Reshaping a minibinder for a Sphingobacterium PepSY-like protein

The target is a putative beta-lactamase-inhibitor-like PepSY-like domain-containing protein from Sphingobacterium.

Target sequence: MRRRHISFFGFLILVLSAAGASGQDKNSSVAKLPQKAKDFLNAHYARIDVASVSEDVQSWFESNVYRVILRDGKRIAFDESGNWKEVDGKRAALPFNLIPADVRAYVARSFPRTEVVRMKRNKHRYHVAISNGLQLEFNNKGEFIKIKQQ

Starting binder: EEGEGITEAELEEYKRQAEGMGPEQGRQHLLAGFMARTMQRSSLSPEKQKQLLNAAQEWIEENPDASPDDVREKYNELFREFAAEQRRERAAQ

This is the structural model for those sequences.
């Protein structure tokens, strides 16, 4: 006897089926984003559809975070003001002009067969993952500080 | 045998890349280069790679006057220790 496995609840369709009016419904999840985040997506990822947008409500001592998943699986996190906090290209190189010039220069000089594939930032640091598996830390001026734990 | 430590030629490459860096930044750069080589060779499991990095970072912090050769020698010593530990663990399975 063969049994169908139903991932019972894989009802992600429900979210997408809120798309009653055609173009308007596709943009409704993006409409929740701060304008700065929309501008970021248009500047760097205009050719890839947004698959989902969620907002993580944080505790009283942390800002809320918007999480965007693109249709090809890439992920971007923004703070409440729409400033990007994390960009995960999966295995693909991040957009060239998103990476600070000094970070690009260090990686190109030091690891010439690699690409920057994920980047996180706060006010003081960039945390950079490159395609060979290393994680590197830079200061906010883009100067290399140290190798990080994987 | 293959997957041995960092060679003198590899060290010289990383030293050249580190010209103009301060001593602390330069030692971190050497460690990043050494780890890249270790990971490329895949001679240690991901868990042993983490242990090697942590031990090497700790040693560098404790030895702020270490030369590039000192860092290479210690890294290679640690690599051999974790490689031997990995072999023992696999033999016990």
């Amino acid at each position: 006897m063969r049994r169908r496995h139903i991932s019972f609840f894989g009802f992600l369709i429900l979210v997408l089926s809120a798309a009653g009016a055609s173009g308007q419904d596709k943009n409704s999840s993006v409409a929740k984003l701060p304008q700065k985040a929309k501008d970021f997506l248009n500047a760097h990822y205009a050719r890839i559809d947004v698959a989902s947008v969620s907002e993580d409500v944080q505790s009283w001592f942390e800002s809320n975070v918007y999480r965007v998943i693109l249709r090809d699986g890439k992920r971007i996190a923004f703070d409440e003001s729409g400033n990007w906090k994390e960009v995960d290209g999966k295995r693909a190189a991040l957009p060239f002009n998103l990476i600070p010039a000094d970070v690009r220069a260090y990686v190109a000089r030091s690891f010439p067969r690699t690409e920057v594939v994920r980047m996180k930032r706060n006010k003081h640091r960039y945390h950079v993952a490159i395609s060979n598996g290393l994680q590197l830390e830079f200061n906010n001026k883009g100067e290399f500080i140290k190798i990080k734990q994987q | 045998e293959e997957g041995e430590g960092i060679t003198e030629a590899e060290l010289e490459e990383y030293k050249r890349q580190a010209e103009g860096m301060g001593p602390e930044q330069g030692r971190q750069h050497l460690l990043a280069g050494f780890m890249a080589r270790t990971m490329q060779r895949s001679s240690l499991s991901p868990e042993k790679q983490k242990q090697l990095l942590n031990a090497a970072q700790e040693w560098i912090e404790e030895n702020p006057d270490a030369s590039p050769d000192d860092v290479r020698e210690k890294y290679n010593e640690l690599f051999r220790e974790f490689a031997a530990e990995q072999r023992r663990e696999r033999a016990a399975q």

Structures and binding changes alike are computed, not measured, and reflect how a predictive model judges each variant's interface.

True or false: Gln25Glu in the binder changes predicted binding very little. False; it deteriorates. Gln25, in helix 2, packs against the target's Phe144 and hydrogen-bonds to its backbone, while the variant has no reliable docked position. The new negative charge may be unwelcome near the target's Glu143. The starting binder remains the reference, meaning the best design so far.

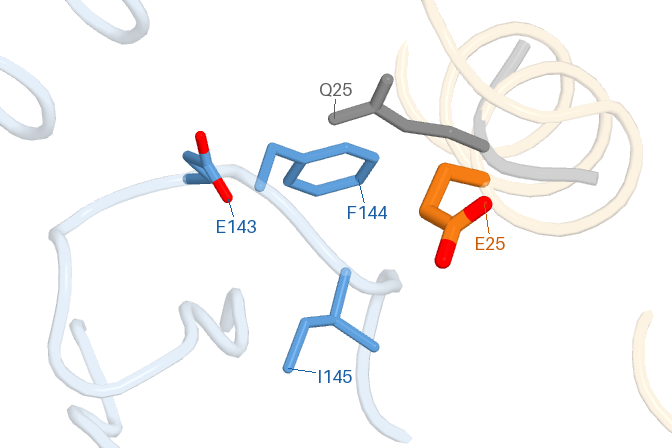
Gln25Glu near Glu143, Phe144 and Ile145, with the old side chain gray, the new one orange and target residues blue. Each close-up shows one of several predicted models, with close polar atoms joined by dashes; the discussion ignores those that don't recur across predictions.

What happens to predicted affinity when Leu31Val, Ala36Glu and Leu53Trp enter the binder? It falls sharply. Leu31 and Leu53, from helices 2 and 3, both rest on the target's Ile147, and Ala36 meets its Phe111 and Leu134. The variant cannot be placed confidently, perhaps because a charge now faces those oily side chains.

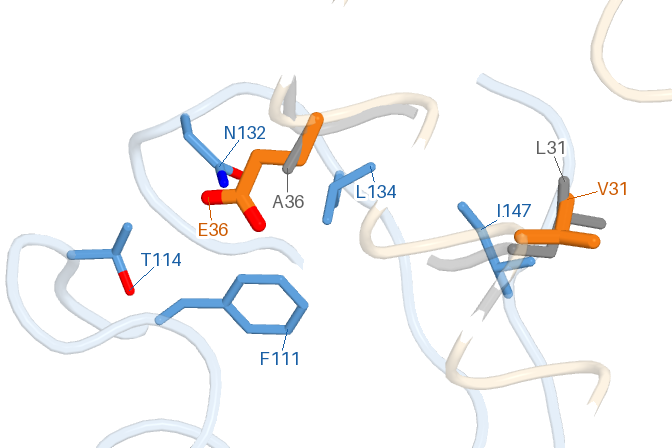
Ala36Glu and Leu31Val, overlaid on the reference pose, with target Phe111, Leu134 and Ile147.

Which way does predicted affinity move with Leu31Gly, Ala32Leu and Glu61Lys? Steeply downward. In the reference, Leu31 and Ala32 cover the target's Ile147, while Glu61 only grazes its Lys146. Removing one side chain and enlarging its neighbor could spoil that fit, though no trustworthy pose shows how.

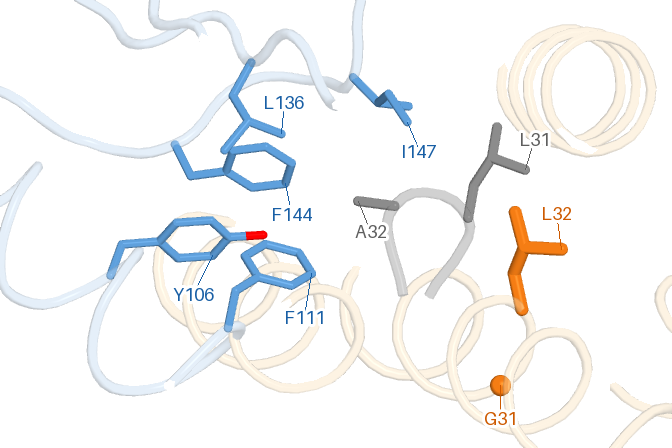
Ala32Leu and Leu31Gly, overlaid on the reference pose, with target Phe111, Phe144 and Ile147.

With Met21Leu, Gln28Asn and Asn54Phe, is the binder expected to become less sticky? Yes, much less, and its placement is uncertain. The loop residue Met21 lies against the target's Tyr106, Gln28 hydrogen-bonds to the target backbone at Ile147, and Asn54 bonds to its Gln149. A shorter amide may fall short at 28, and phenylalanine cannot reproduce the bond at 54.

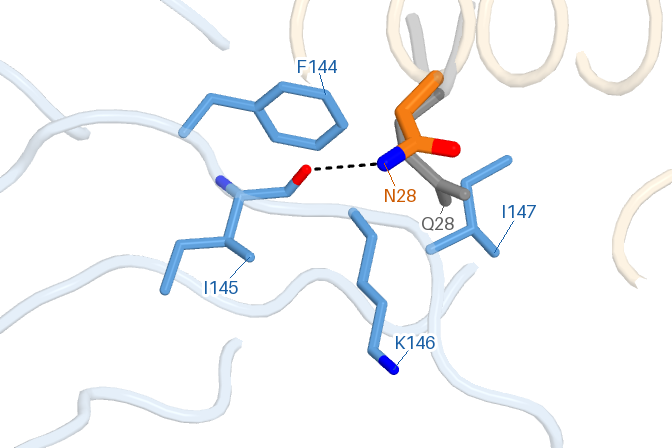
Gln28Asn with target Phe144, Lys146 and Ile147.

True or false: Gln17Arg, Gln25Glu and Met39Gly leave predicted binding nearly unchanged. False; it deteriorates greatly, with no dependable pose. Gln17, in helix 1, makes a backbone hydrogen bond with the target's Arg109, and Met39 covers its Gly133 and Leu134. Gln25Glu is already unfavorable alone; putting arginine near arginine and stripping away the methionine may add to the cost.

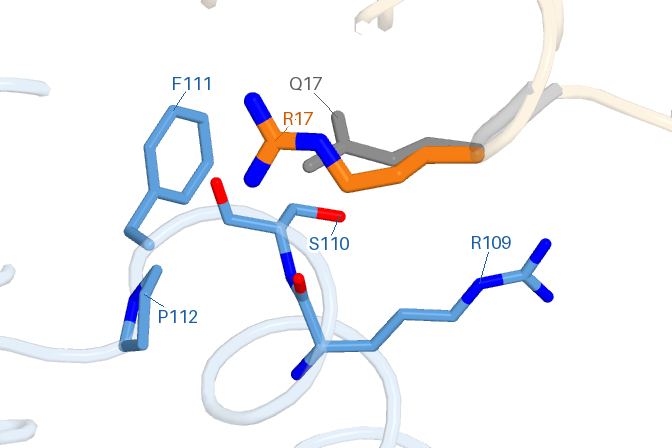
Gln17Arg, overlaid on the reference pose, with target Arg109, Ser110 and Phe111.

What becomes of predicted affinity with Gln17Asp, Gln25Leu, Leu31Phe and Asn54Gln? It drops heavily. The original residues meet the target's Arg109, Phe144, Ile147 and Gln149, respectively. Leucine has no side-chain group for hydrogen bonding, but without a credible pose the blame cannot be divided.

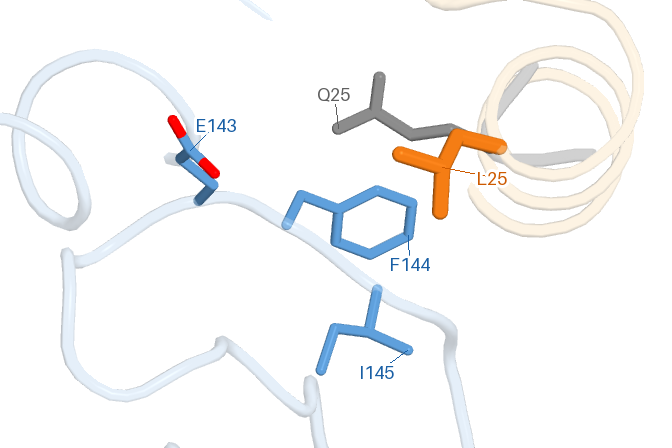
Gln25Leu with target Glu143, Phe144 and Ile145.

In which direction does His29Ser send predicted affinity? Far downward, and the docking becomes uncertain. His29, in helix 2, hydrogen-bonds to the target's Tyr106 and packs against both that ring and Phe144. Serine is probably too small for either job. Because this replacement comes alone, the loss belongs to position 29.

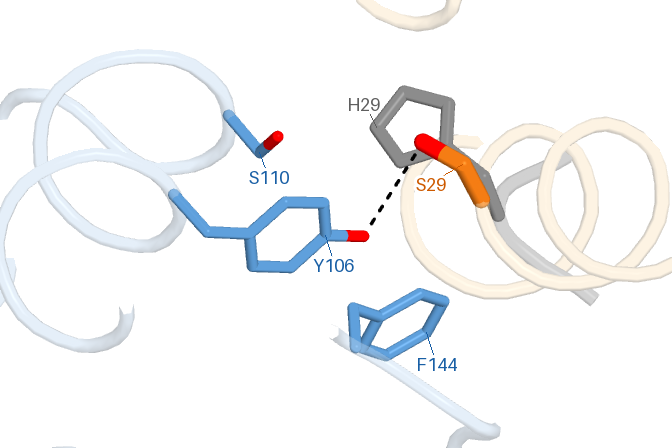
His29Ser with target Tyr106, Ser110 and Phe144.

Do Gln17Pro, Pro46Glu and Gln49Arg make the binder less sticky in the model? No, much stickier. Pro17 keeps the backbone bond to the target's Arg109 and now also packs against it, while the binder's Met35 gains contact with the target's Leu134. Positions 46 and 49, in helix 3, make no lasting target contact before or after. Proline's rigid ring may help, or helix 3 may be steadier; this step cannot separate them. All three replacements enter the reference.

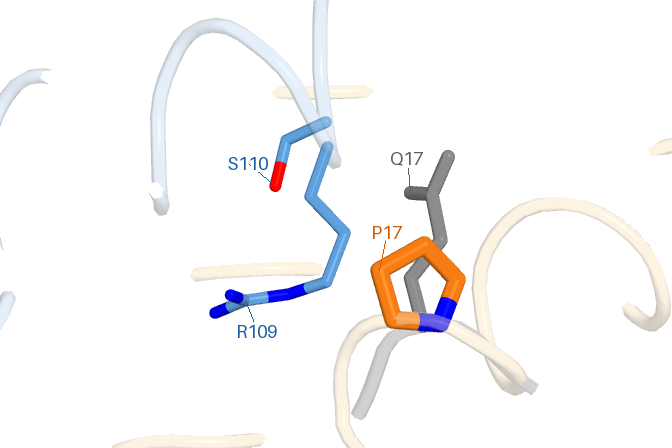
Gln17Pro with target Arg109 and Ser110.

True or false: against this reference, Ala32Glu, Ala36His, Leu53Val and Asn54Tyr hardly alter predicted binding. False; it deteriorates severely, leaving no convincing pose. The two alanines sit against the target's Ile147, Phe111 and Leu134, where larger polar side chains plausibly fit badly. Leu53 and Asn54, which both engage its Gln149, change too.

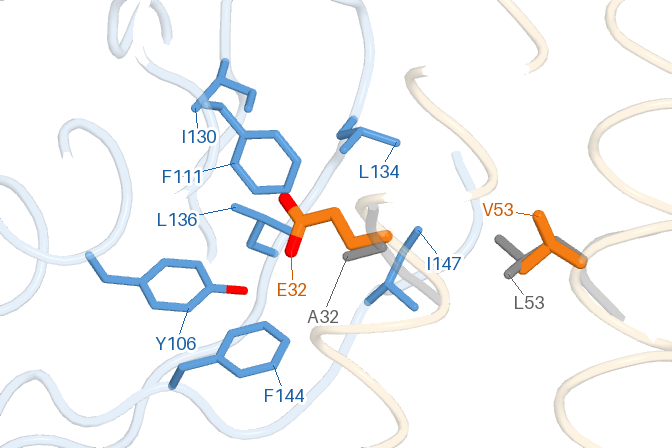
Ala32Glu and Leu53Val, overlaid on the reference pose, with target Leu134, Leu136 and Ile147.

How does predicted affinity respond to His29Met, Leu31Trp, Ala32Val and Gly33Val? It plunges, and no pose is well supported. Methionine cannot replicate histidine's bond to the target's Tyr106. The other replacements add bulk where helix 2 meets the target's Ile147 and skims its Phe111, so crowding may contribute.

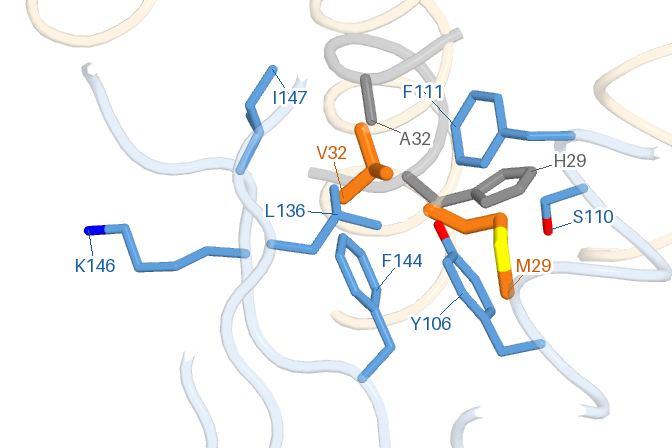
Ala32Val and His29Met, overlaid on the reference pose, with target Tyr106, Phe144 and Ile147.

Where does predicted affinity go with Gln28Gly, Ala32Val, Met35Val and Leu53Ile? A long way down, with the binder's position unresolved. All four original residues contact the target's Ile147. Glycine has no side chain to bond with, and valine and isoleucine branch close to the backbone, so they may pack differently despite being hydrophobic.

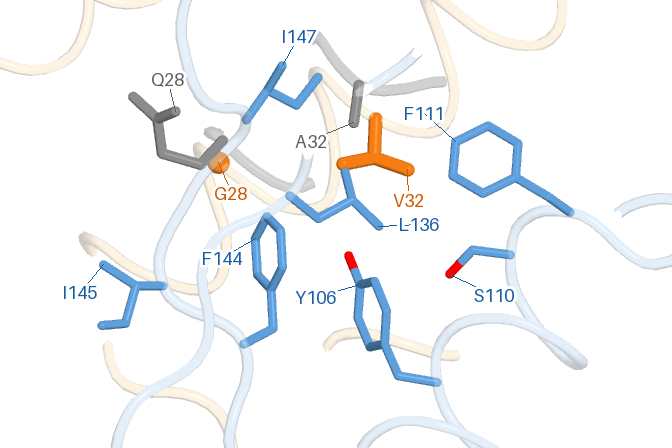
Ala32Val and Gln28Gly with target Phe144, Ile145 and Ile147.

With Gln25Arg, Ala32Ile, Ala36Lys and Leu53Phe, should we expect a less sticky binder? Yes, far less sticky, with no reliable placement. Every replacement enlarges a residue that already touches the target, at Phe144, Ile147 or the Phe111 and Leu134 patch. The alanine sites may have little room to spare.

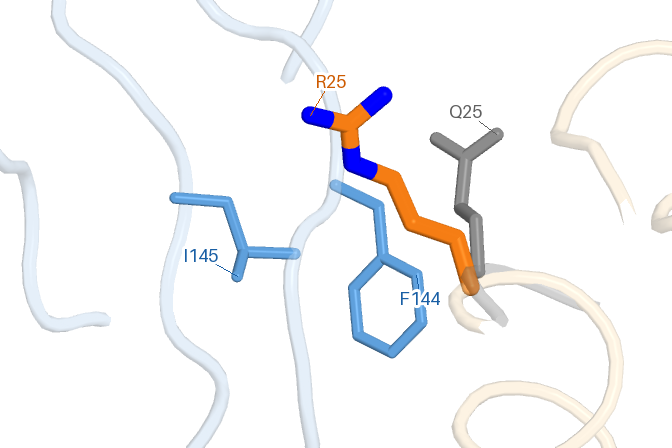
Gln25Arg, overlaid on the reference pose, with target Phe144 and Ile145.

True or false: Met21Ser, Gln28Arg, Ala36Gly and Asn54Thr make little difference to predicted binding. False; it deteriorates badly, and the pose is doubtful. Gln28 packs on the target's Phe144 and Lys146, and arginine could be repelled by that lysine. The other replacements trim or reshape side chains facing its Tyr106, Leu134 and Gln149.

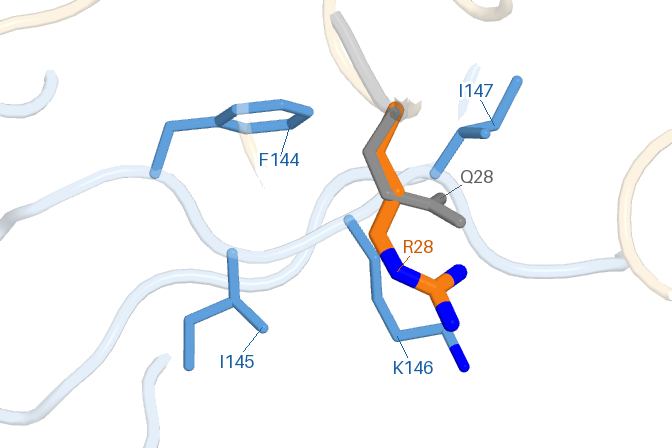
Gln28Arg with target Phe144, Lys146 and Ile147.

What happens to predicted affinity with Leu31His, Ala32Pro and Gly33His? It falls steeply, without a settled pose. This stretch of helix 2 faces the target's Ile147 and Phe111. A mid-helix proline breaks backbone hydrogen bonding and could distort the helix, while the histidines bring polar rings to a hydrophobic surface.

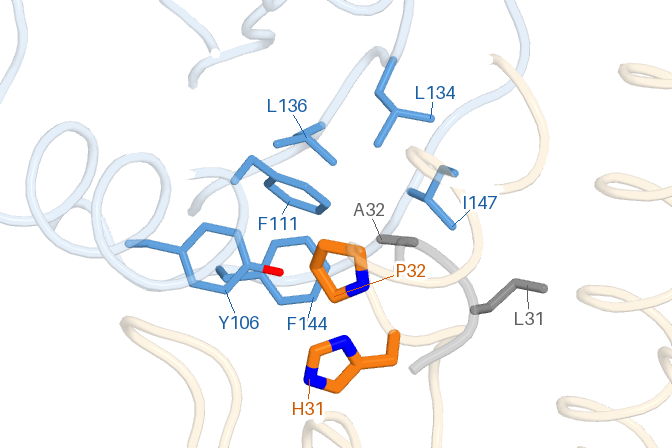
Ala32Pro and Leu31His, overlaid on the reference pose, with target Phe111, Leu134 and Ile147.

Which way does Glu19Ala move predicted affinity? Upward. Neither glutamate nor alanine at this loop position holds a steady target contact, and the binder's Gln25 even loses its packing on the target's Phe144. The contacts do not explain the gain. Ala19 joins the reference.

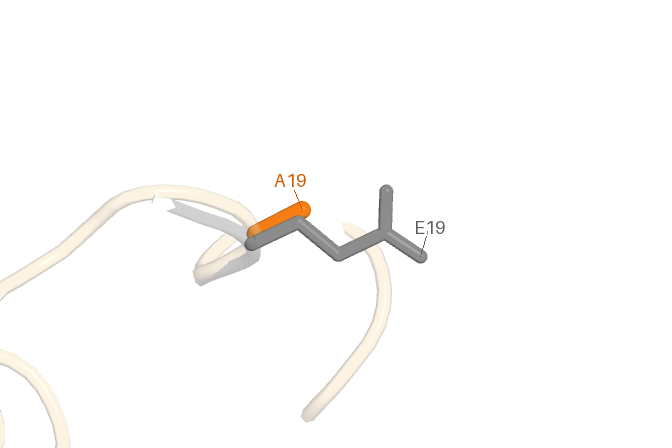
Glu19Ala, with no target residue close enough to be drawn.

Do Glu13Arg, Met21Leu, Asp70Glu and Glu73Ala make the modelled binder less sticky? No, stickier. Leu21 only brushes the target's Tyr106 and Phe144, whereas methionine packed on Tyr106. Position 13 in helix 1 and positions 70 and 73 in helix 4 have no persistent target contact either way. Yet Gln25 regains its packing on Phe144, and the binder's Lys50 gains packing and a backbone hydrogen bond with the target's Gln149. The benefit may be indirect, and all four replacements carry forward. Met21Leu evidently can be tolerated, despite its earlier appearance in a losing combination.

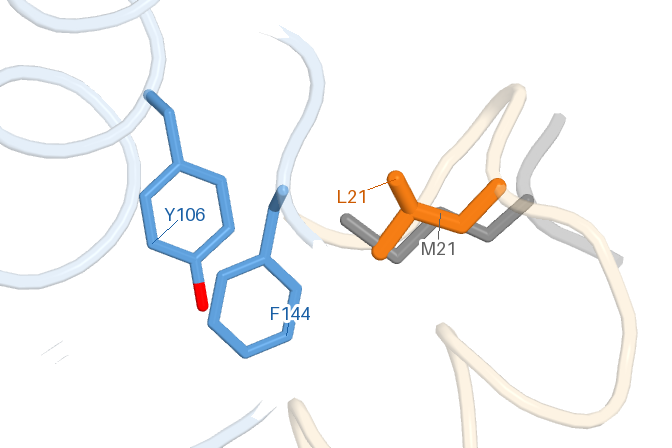
Met21Leu with target Tyr106 and Phe144.

True or false: Gln25Arg, Lys50Ala and Asn54Glu change predicted binding very little. True. Arg25 forms a salt bridge with the target's Glu143 and bonds to its Phe144 backbone, consistent with this site preferring positive to negative charge. However, positions 50 and 54 lose their bonds to the target's Gln149, and Leu31 slips off its Ile147. Gains and losses may cancel, and the reference stays.

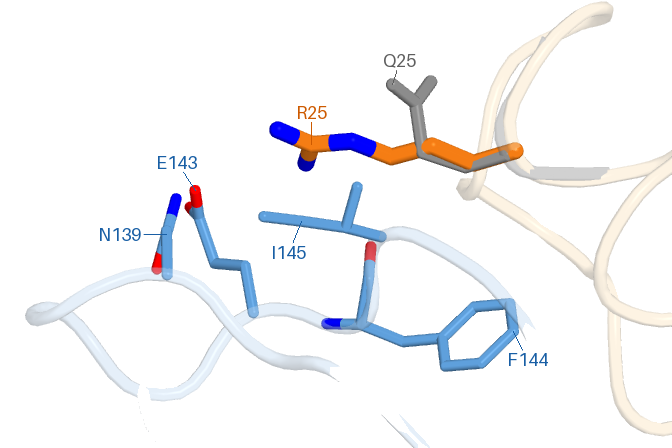
Gln25Arg with target Glu143, Phe144 and Ile145.

What happens to predicted affinity with Leu21Trp, Leu31Phe and Leu53Tyr? It falls sharply, despite new contacts. Trp21 packs on the target's Tyr106 and Phe144, Phe31 stays on its Ile147, and Tyr53 bonds to its backbone at Ile147 and Gln149. The binder's Glu61 also gains a salt bridge to the target's Lys146. But Pro17 loses its hold on the target's Arg109 and Ser110, suggesting that the larger rings shift the binder and cost it that anchor.

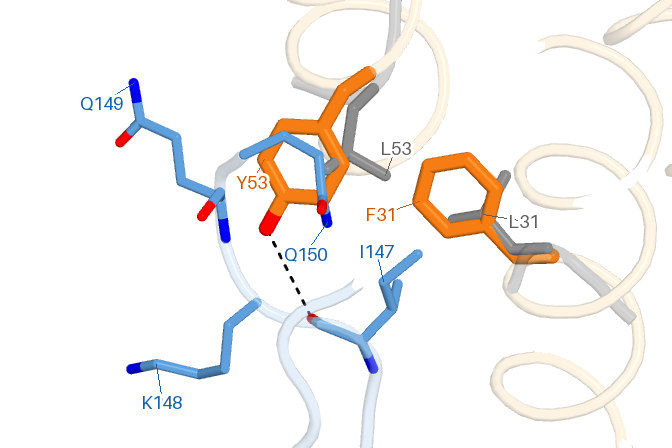
Leu53Tyr and Leu31Phe with target Ile147, Lys148 and Gln149.

The best design overall carries Glu13Arg, Gln17Pro, Glu19Ala, Met21Leu, Pro46Glu, Gln49Arg, Asp70Glu and Glu73Ala. It has a confidently modelled interface and is predicted to bind far better than the starting binder.

Final binder: EEGEGITEAELERYKRPAAGLGPEQGRQHLLAGFMARTMQRSSLSEEKRKQLLNAAQEWIEENPDASPDEVRAKYNELFREFAAEQRRERAAQ

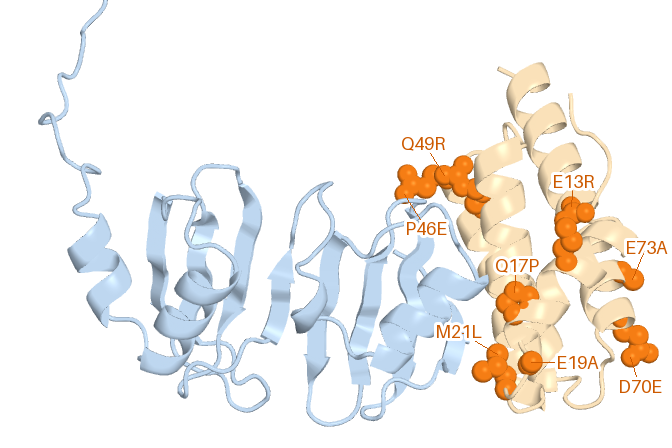
The final complex, with the target pale blue, the binder pale orange and side chains that differ from the start as orange spheres.

So what does this target want? The predictions favor hydrophobic cover for its Ile147 and Leu134, supplied by the binder's Leu31, Met35 and Leu53 and the small Ala32 and Ala36, with Met39 reaching the target's Gly133. They favor histidine at binder position 29 against Tyr106 and Phe144, and glutamines at 28 and 57 bonding to the Ile147 backbone. At the edges, the preferred design holds the target's Arg109 with Pro17 and its Gln149 with Lys50 and Asn54. Binder position 25 suits glutamine and, in one combination, accommodates arginine.

The predictions disfavor glutamate at 25 and serine at 29, each tested alone. They also argue against bulk or charge at 32 and 36 and large rings at 31 and 53, though that evidence comes only from combined replacements. Every predicted gain leaves the central side chains intact and changes the periphery.